# Varying a minibinder against YjgA

The target is the ribosome-associated protein YjgA from Piscirickettsia.

Target sequence: MQEDNEFDYKSKSQVKRELLEITVIAEQLILLTEIQIKKIPLADHILAQVAKGRKLSKIARKRHIQYVSKLLRNEDNLSEIIGAFEKIRK

Starting binder sequence: QQTPAQRQRAYERLSLRFKIRKLYLSILYSEYLASVAEHGGETPDSRALREYVMRGRVDGQRDFRNDLIRNGFSEAEADEIVRRAAAQ

In silico complex, binder last:
Amino acid sequence: MQEDNEFDYKSKSQVKRELLEITVIAEQLILLTEIQIKKIPLADHILAQVAKGRKLSKIARKRHIQYVSKLLRNEDNLSEIIGAFEKIRK
Amino acid sequence: QQTPAQRQRAYERLSLRFKIRKLYLSILYSEYLASVAEHGGETPDSRALREYVMRGRVDGQRDFRNDLIRNGFSEAEADEIVRRAAAQ
């Protein structure tokens, strides 16, 4: 099986992997404490969704995490969010 | 075919892609360490997780390097960029 990449275009498997990666990060954001989350430059509407996610149970929480990951993917400052979260984990 | 601006945008996009994968793998590695602590050692499941993380790190660096080269970076430039990003 040969991978057929042109410059910077993503393959199907890479798209799926990236969606999984961001979803796992969104799950971790929901698990952060209030003190920790304040250190991450999240827009107010995303902060509200993270707070809502903390209150949800099993199945509803999983569905909500997928929504938060979509919001994160579309954020202009995603790079800064990732960098801040990485620093918290050190 | 790449201008300096095009190279810079590709670098930023590819660098973010790598950082996200690296962070994801670090989260999984934390799960591995927690499992080892809980069970007093590796289980077959935690060993598989460790192997998955280690392969993912190698694949992530290789993919980043190859994508940089496809976007006009030399092999030497790509090697240095990946080395620095992995050390962060």
């Amino acid at each position: 099986m040969q991978e057929d990449n042109e410059f910077d275009y993503k393959s199907k498997s890479q798209v799926k992997r990236e969606l999984l990666e961001i979803t796992v990060i969104a799950e971790q954001l929901i698990l952060l404490t209030e003190i920790q989350i304040k250190k991450i430059p999240l827009a107010d509407h995303i902060l509200a969704q993270v707070a809502k996610g903390r209150k949800l149970s099993k199945i509803a929480r999983k569905r909500h995490i997928q929504y938060v990951s979509k919001l994160l993917r579309n954020e202009d400052n995603l790079s800064e969010i990732i960098g801040a979260f990485e620093k918290i984990r050190k | 075919q790449q201008t300096p601006a095009q190279r810079q945008r590709a670098y930023e996009r590819l660098s973010l892609r790598f950082k996200i994968r690296k962070l994801y793998l670090s989260i999984l590695y934390s799960e591995y360490l927690a499992s080892v602590a809980e069970h007093g050692g590796e289980t077959p499941d935690s060993r598989a997780l460790r192997e998955y993380v280690m392969r993912g790190r190698v694949d992530g660096q290789r993919d980043f390097r190859n994508d940089l080269i496809r976007n006009g970076f030399s092999e030497a430039e790509a090697d240095e960029i990946v080395r620095r990003a992995a050390a962060q």

All structures and binding effects here were predicted rather than measured, and could be mistaken.

## Round 1: Q1P

Q1P, applied to the starting binder, yielded a tighter predicted binder. Neither glutamine nor proline kept steady contact with the target from this N-terminal loop. Elsewhere, binder L23 gained contact with target E86, while binder R13 and R17 lost their salt bridges to target D8. These changes did not clearly explain the gain. The variant became the parent sequence.

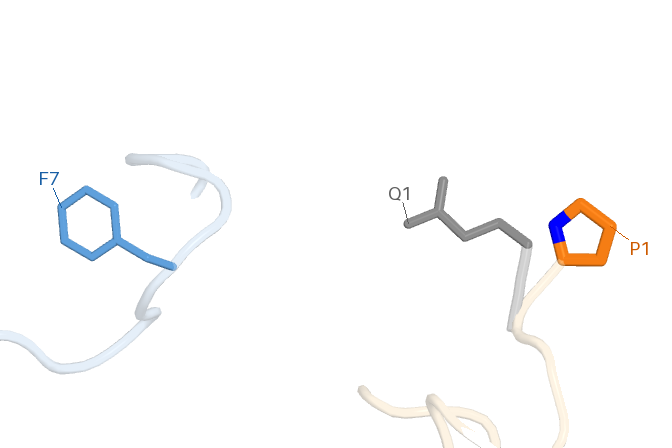
Q1P near target F7, with the old side chain in gray, the new one in orange and the target in blue. Only one of the repeated predictions is pictured each time, with dashes for its possible hydrogen bonds; the text counts only contacts that most of the models share.

## Round 2: Q2P

The modeled complex suggested that Q2P greatly tightened binding relative to the parent sequence. This loop position also had no lasting target contact before or after, and binder L23 lost its contact with target E86. Proline may have helped by stiffening the terminus, but the contacts offered no explanation. Q1P+Q2P was carried forward as the parent sequence.

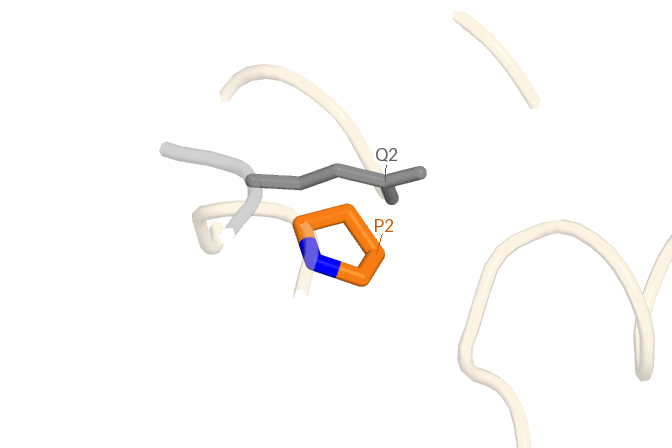
Q2P, with no target residue near enough to show.

## Round 3: R21D

R21D yielded a binder predicted to grip far less firmly than the parent sequence. In the binder's first helix, R21 had rested against target E21 and formed a salt bridge with it, despite the nearby positive charge of target R17. The variant could not be placed reliably, plausibly because a short, negative aspartate cannot make that bridge.

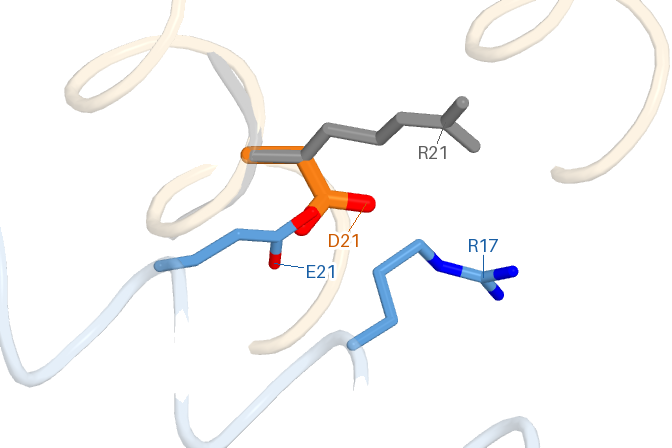
R21D overlaid on the parent pose, with target R17 and E21.

## Round 4: S30V

Applied to the parent sequence, S30V gave a much looser binder in the prediction. Binder S30, farther along the first helix, had hydrogen-bonded to target R89. Valine has no hydroxyl to offer and is branched close to the backbone, either of which may explain why no dependable complex emerged.

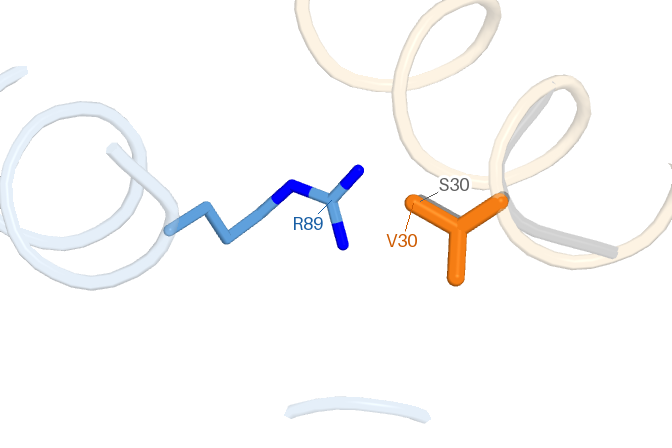
S30V superimposed on the parent pose, beside target R89.

## Round 5: L23F

Modeling suggested that L23F loosened binding compared with the parent sequence. From the binder's first helix, L23 had nestled against the hydrophobic target residues I25, I82 and F85. Phenylalanine kept those contacts and also reached target E86 and R89, while binder K19 gained contact with target I82 and a hydrogen bond to the backbone of target S79.

However, target R89 lost a hydrogen bond with binder S26 and its contact with binder I27. The larger ring may have disturbed its neighbors more than its added contacts were worth.

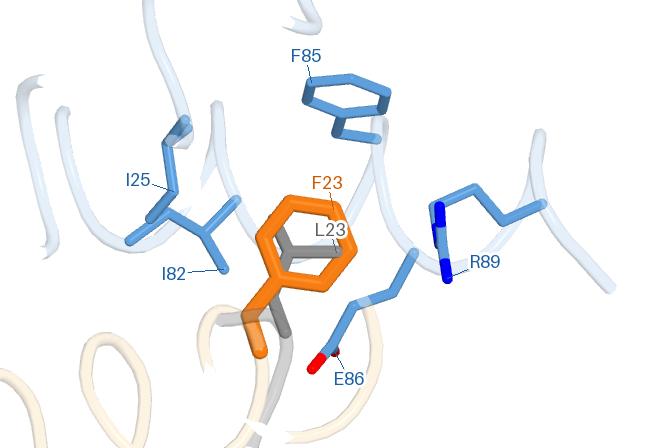
L23F among target I25, I82, F85, E86 and R89.

## Round 6: K22N

K22N produced a binder expected to hold the target far less firmly than the parent sequence. Binder K22, on the first helix, had formed a salt bridge with target E86, whereas the shorter, neutral asparagine found no steady partner. The binder shifted, its S26 losing a hydrogen bond to target R89 and its I27 leaving target I25.

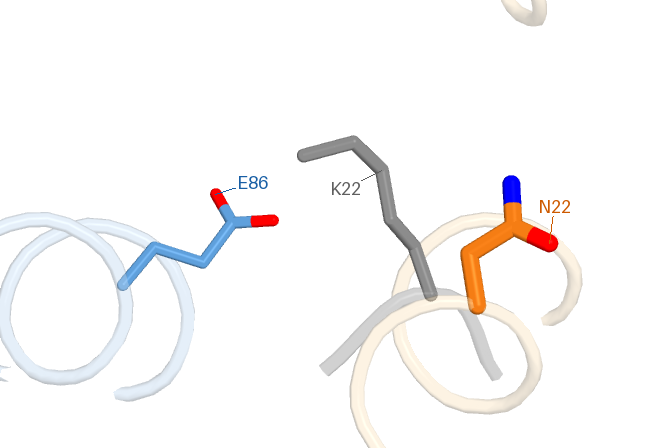
K22N beside target E86.

## Round 7: I27Y

Introducing I27Y into the parent sequence yielded a much looser predicted binder. On the first helix, binder I27 had lain against target V24, I25, Q28 and R89, of which tyrosine kept only V24 and Q28. Binder L16 and I20 gained some packing, but binder K22 lost its bridge to target E86, binder L23 left target I82, and binder S26 lost its backbone hydrogen bond to target R89. The ring was probably too bulky for this spot.

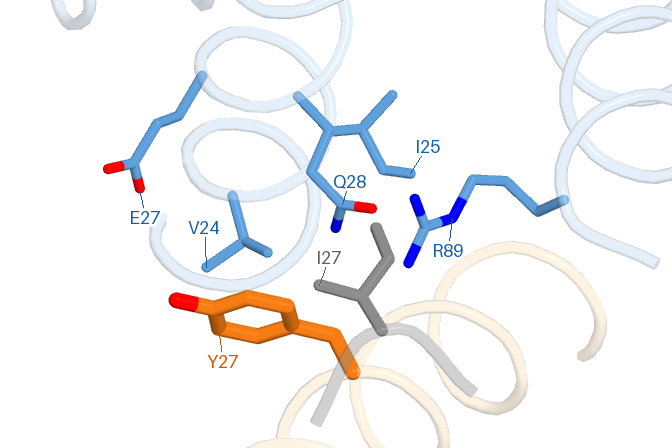
I27Y with target V24, I25, E27, Q28 and R89.

## Round 8: R21E

The computed result suggested that R21E greatly weakened binding versus the parent sequence. No trustworthy binding arrangement was found. Glutamate reaches farther than aspartate, but it likewise put a negative charge where arginine had paired with target E21. Any attraction to target R17 apparently failed to compensate.

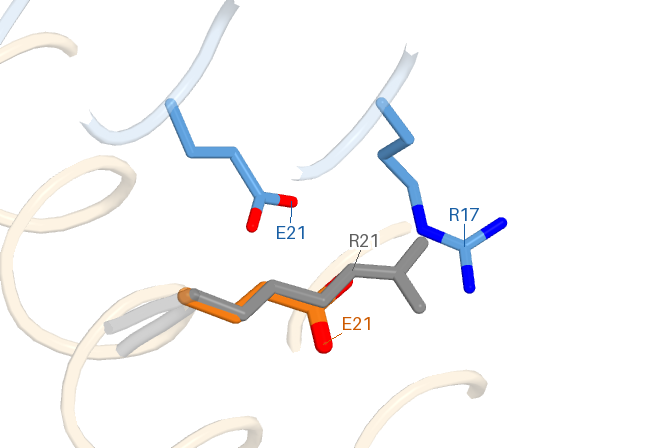
R21E overlaid on the parent pose, with target R17 and E21.

## Round 9: Y24K

Y24K gave a binder with a far weaker predicted grip than the parent sequence. Binder Y24, in the first helix, had leaned on target E21 and V24, and with lysine the binder's placement became uncertain. A flexible, charged chain was probably a poor substitute for the ring's broad packing surface.

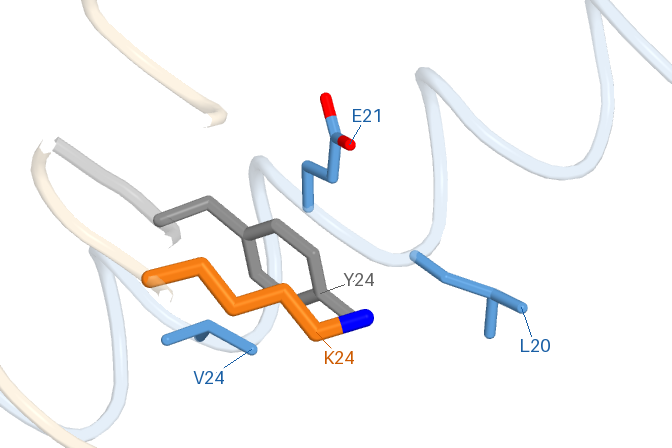
Y24K with target L20, E21 and V24.

## Round 10: K22H

K22H, applied to the parent sequence, made a much looser binder in the model. Histidine only grazed target E86, where lysine had formed a salt bridge. The binder also shifted, and its R21 lost the bridge to target E21. Histidine is shorter and mostly uncharged at neutral pH, so it likely shared asparagine's shortcomings.

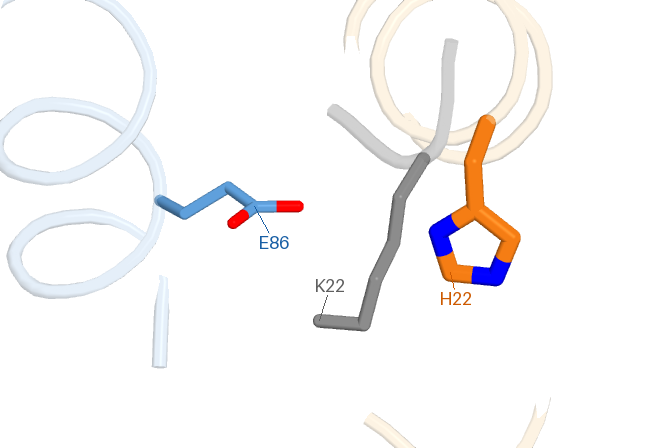
K22H next to target E86.

## Round 11: I20W

The modeled complex indicated that I20W sharply loosened binding relative to the parent sequence. From the first helix, binder I20 had fitted against target I22 and I82. Tryptophan instead met target N74, with the binder in a different pose. The original hydrophobic site seemingly had no room for so large a side chain.

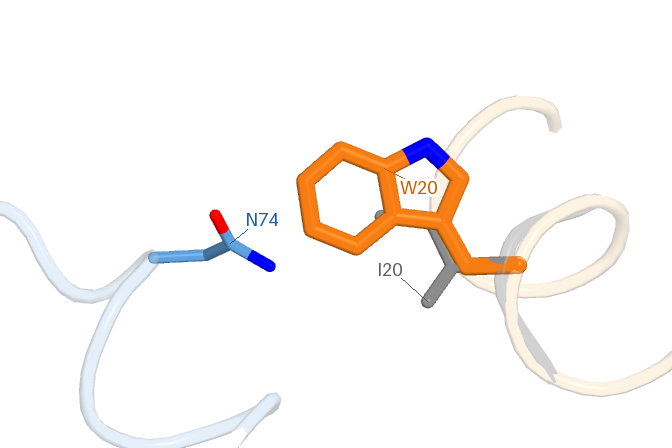
I20W near target N74, with the parent binder overlaid on the new pose.

## Round 12: L16N

L16N yielded a binder predicted to grip much less firmly than the parent sequence. Binder L16, also on the first helix, had sat against target L78 and S79. Asparagine made no persistent contact, and the binder docked differently. A polar amide presumably could not replace leucine's hydrophobic fit.

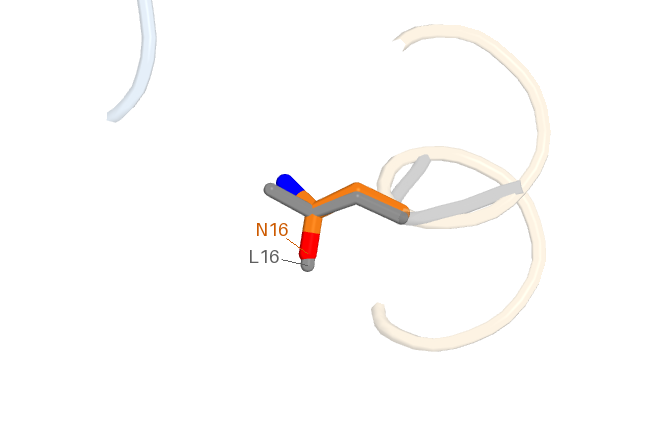
L16N with the parent binder overlaid on the new pose and no target residue close enough to show.

## Round 13: L16Y

Placing L16Y in the parent sequence gave a far looser predicted binder. No reliable complex formed in the model, leaving tyrosine's contacts unknown. Its ring offers plenty of surface, so the result suggested that the site at target L78 and S79 depended on leucine's size and shape too.

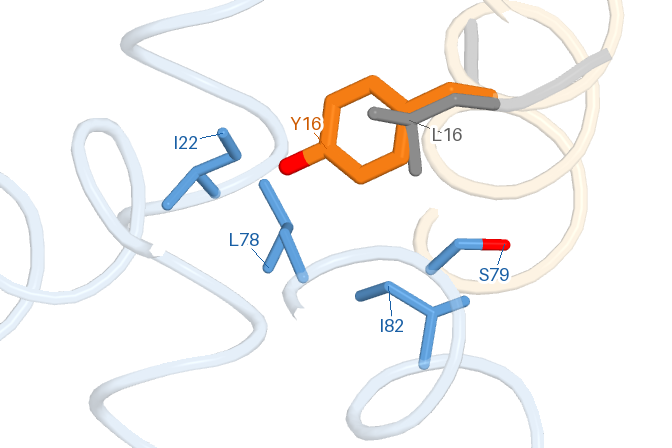
L16Y superimposed on the parent pose, with target I22, L78, S79 and I82.

## Round 14: S26Y

According to the modeled complex, S26Y left binding much weaker than in the parent sequence. Binder S26, on the first helix, had hydrogen-bonded to target R89 through its side chain and backbone. Tyrosine instead lay against that arginine and bonded to its backbone. Binder I27 and S30 lost their hold on target R89, and binder K22 lost its bridge to target E86, suggesting that the ring crowded a site suited to a small residue.

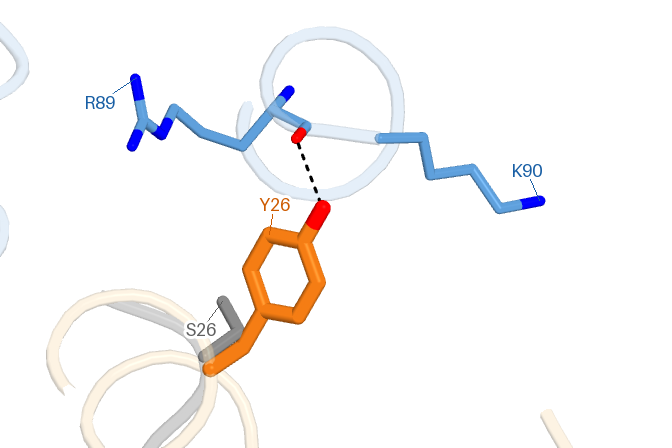
S26Y with target R89 and K90.

## Round 15: K19T

K19T produced a binder whose computed grip was far weaker than that of the parent sequence. Binder K19 had reached from the first helix to hydrogen-bond with target S79. Threonine kept no stable contact, and the binder adopted another pose. Although threonine can form hydrogen bonds, it was probably too short to make this one.

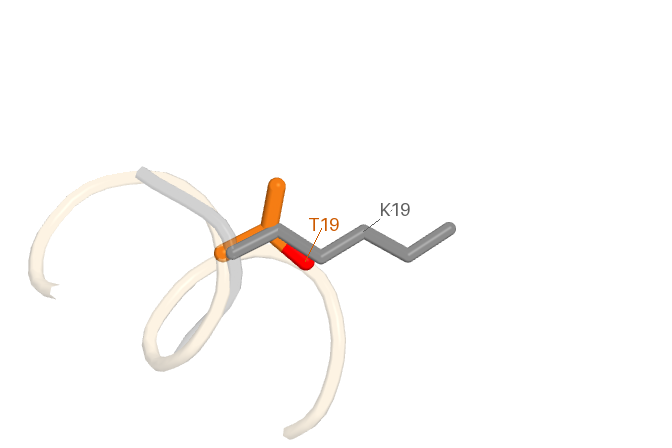
K19T with the parent binder superimposed on the new pose and no target residue within drawing range.

## Round 16: R21H

R21H, applied to the parent sequence, yielded a much looser binder by prediction. As with the acidic replacements, the binder could not be positioned with confidence. Histidine carries no negative charge, so the likely common cause was the loss of arginine's long, positive reach to target E21.

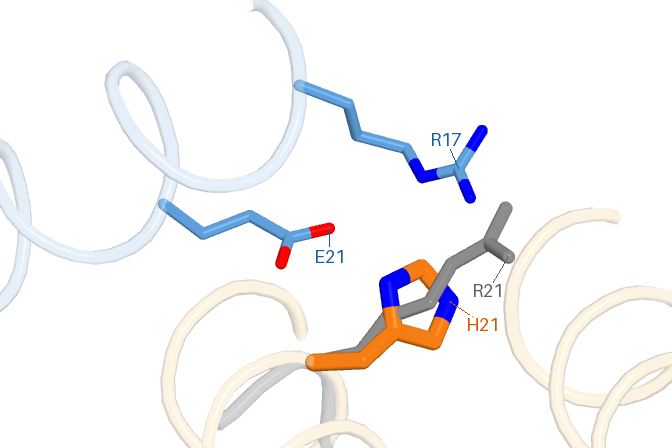
R21H overlaid on the parent pose, with target R17 and E21.

## Round 17: L16W

Modeling suggested that L16W greatly loosened binding versus the parent sequence. Leucine's fit against target L78 and S79 gave way to an uncertain complex. Together with asparagine and tyrosine, tryptophan pointed to a preference for a medium-sized aliphatic side chain here.

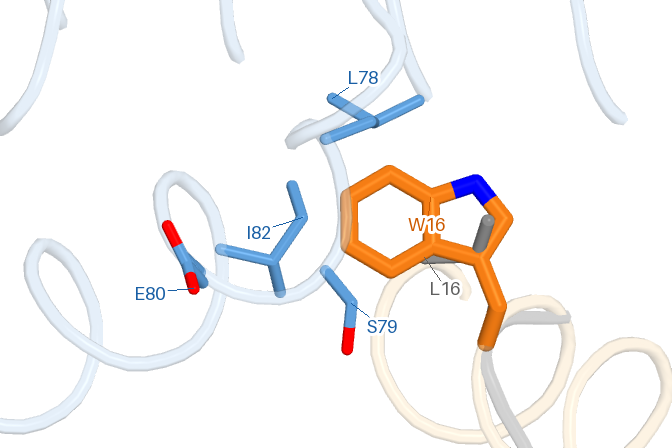
L16W superimposed on the parent pose, with target L78, S79, E80 and I82.

## Round 18: K22L

K22L yielded a binder expected to grip far less firmly than the parent sequence. Leucine lost the bridge to target E86 and made no lasting contact of its own, although binder L16 gained contact with target I82 and binder Y24 with target L20. Leucine suits helices well, so the missing charge pair was the simplest explanation, as for asparagine and histidine.

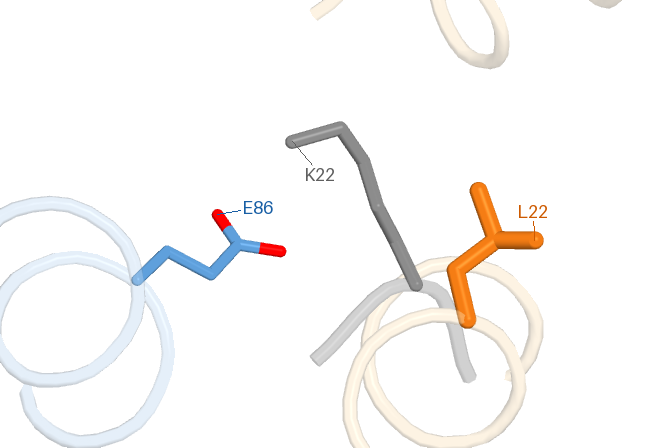
K22L beside target E86.

## The best design and what the target wants

The best design was Q1P+Q2P, with no mutation from the later rounds retained. It had a confidently modeled interface and was predicted to bind far more tightly than the starting binder.

Final sequence: PPTPAQRQRAYERLSLRFKIRKLYLSILYSEYLASVAEHGGETPDSRALREYVMRGRVDGQRDFRNDLIRNGFSEAEADEIVRRAAAQ

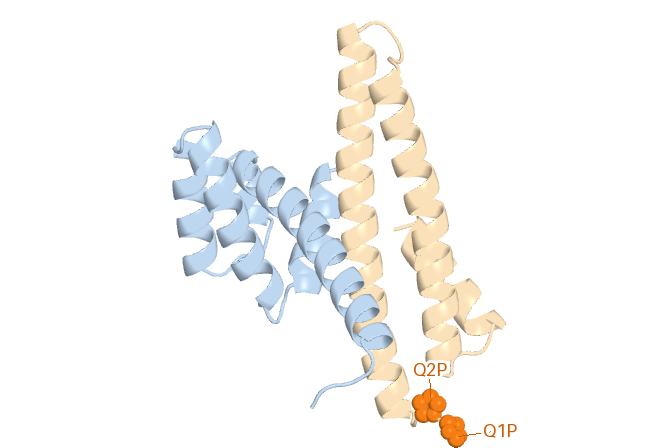
The final complex, with the target in pale blue, the binder in pale orange and the Q1P+Q2P side chains as orange spheres.

The predictions favor prolines at binder positions 1 and 2, for reasons the contacts do not reveal, but the interface itself rests on the first helix. There they favor medium-sized aliphatic side chains: binder L16 against target L78 and S79, binder I20 against target I22 and I82, binder L23 against target I25, I82 and F85, and binder I27 against target V24, I25, Q28 and R89. Binder Y24 adds an aromatic surface against target E21 and V24.

Around this core, they favor long, positive side chains, with binder K19, R21 and K22 reaching target S79, E21 and E86, respectively. Binder R17 also pairs with target E18, though it was never varied. Small hydrogen-bonding residues at binder positions 26 and 30 suit target R89.

The predictions argue against putting aromatic rings in place of the aliphatic residues or binder S26, making the packing positions more polar, removing the hydroxyl of binder S30, or trading the positive side chains for neutral or acidic ones.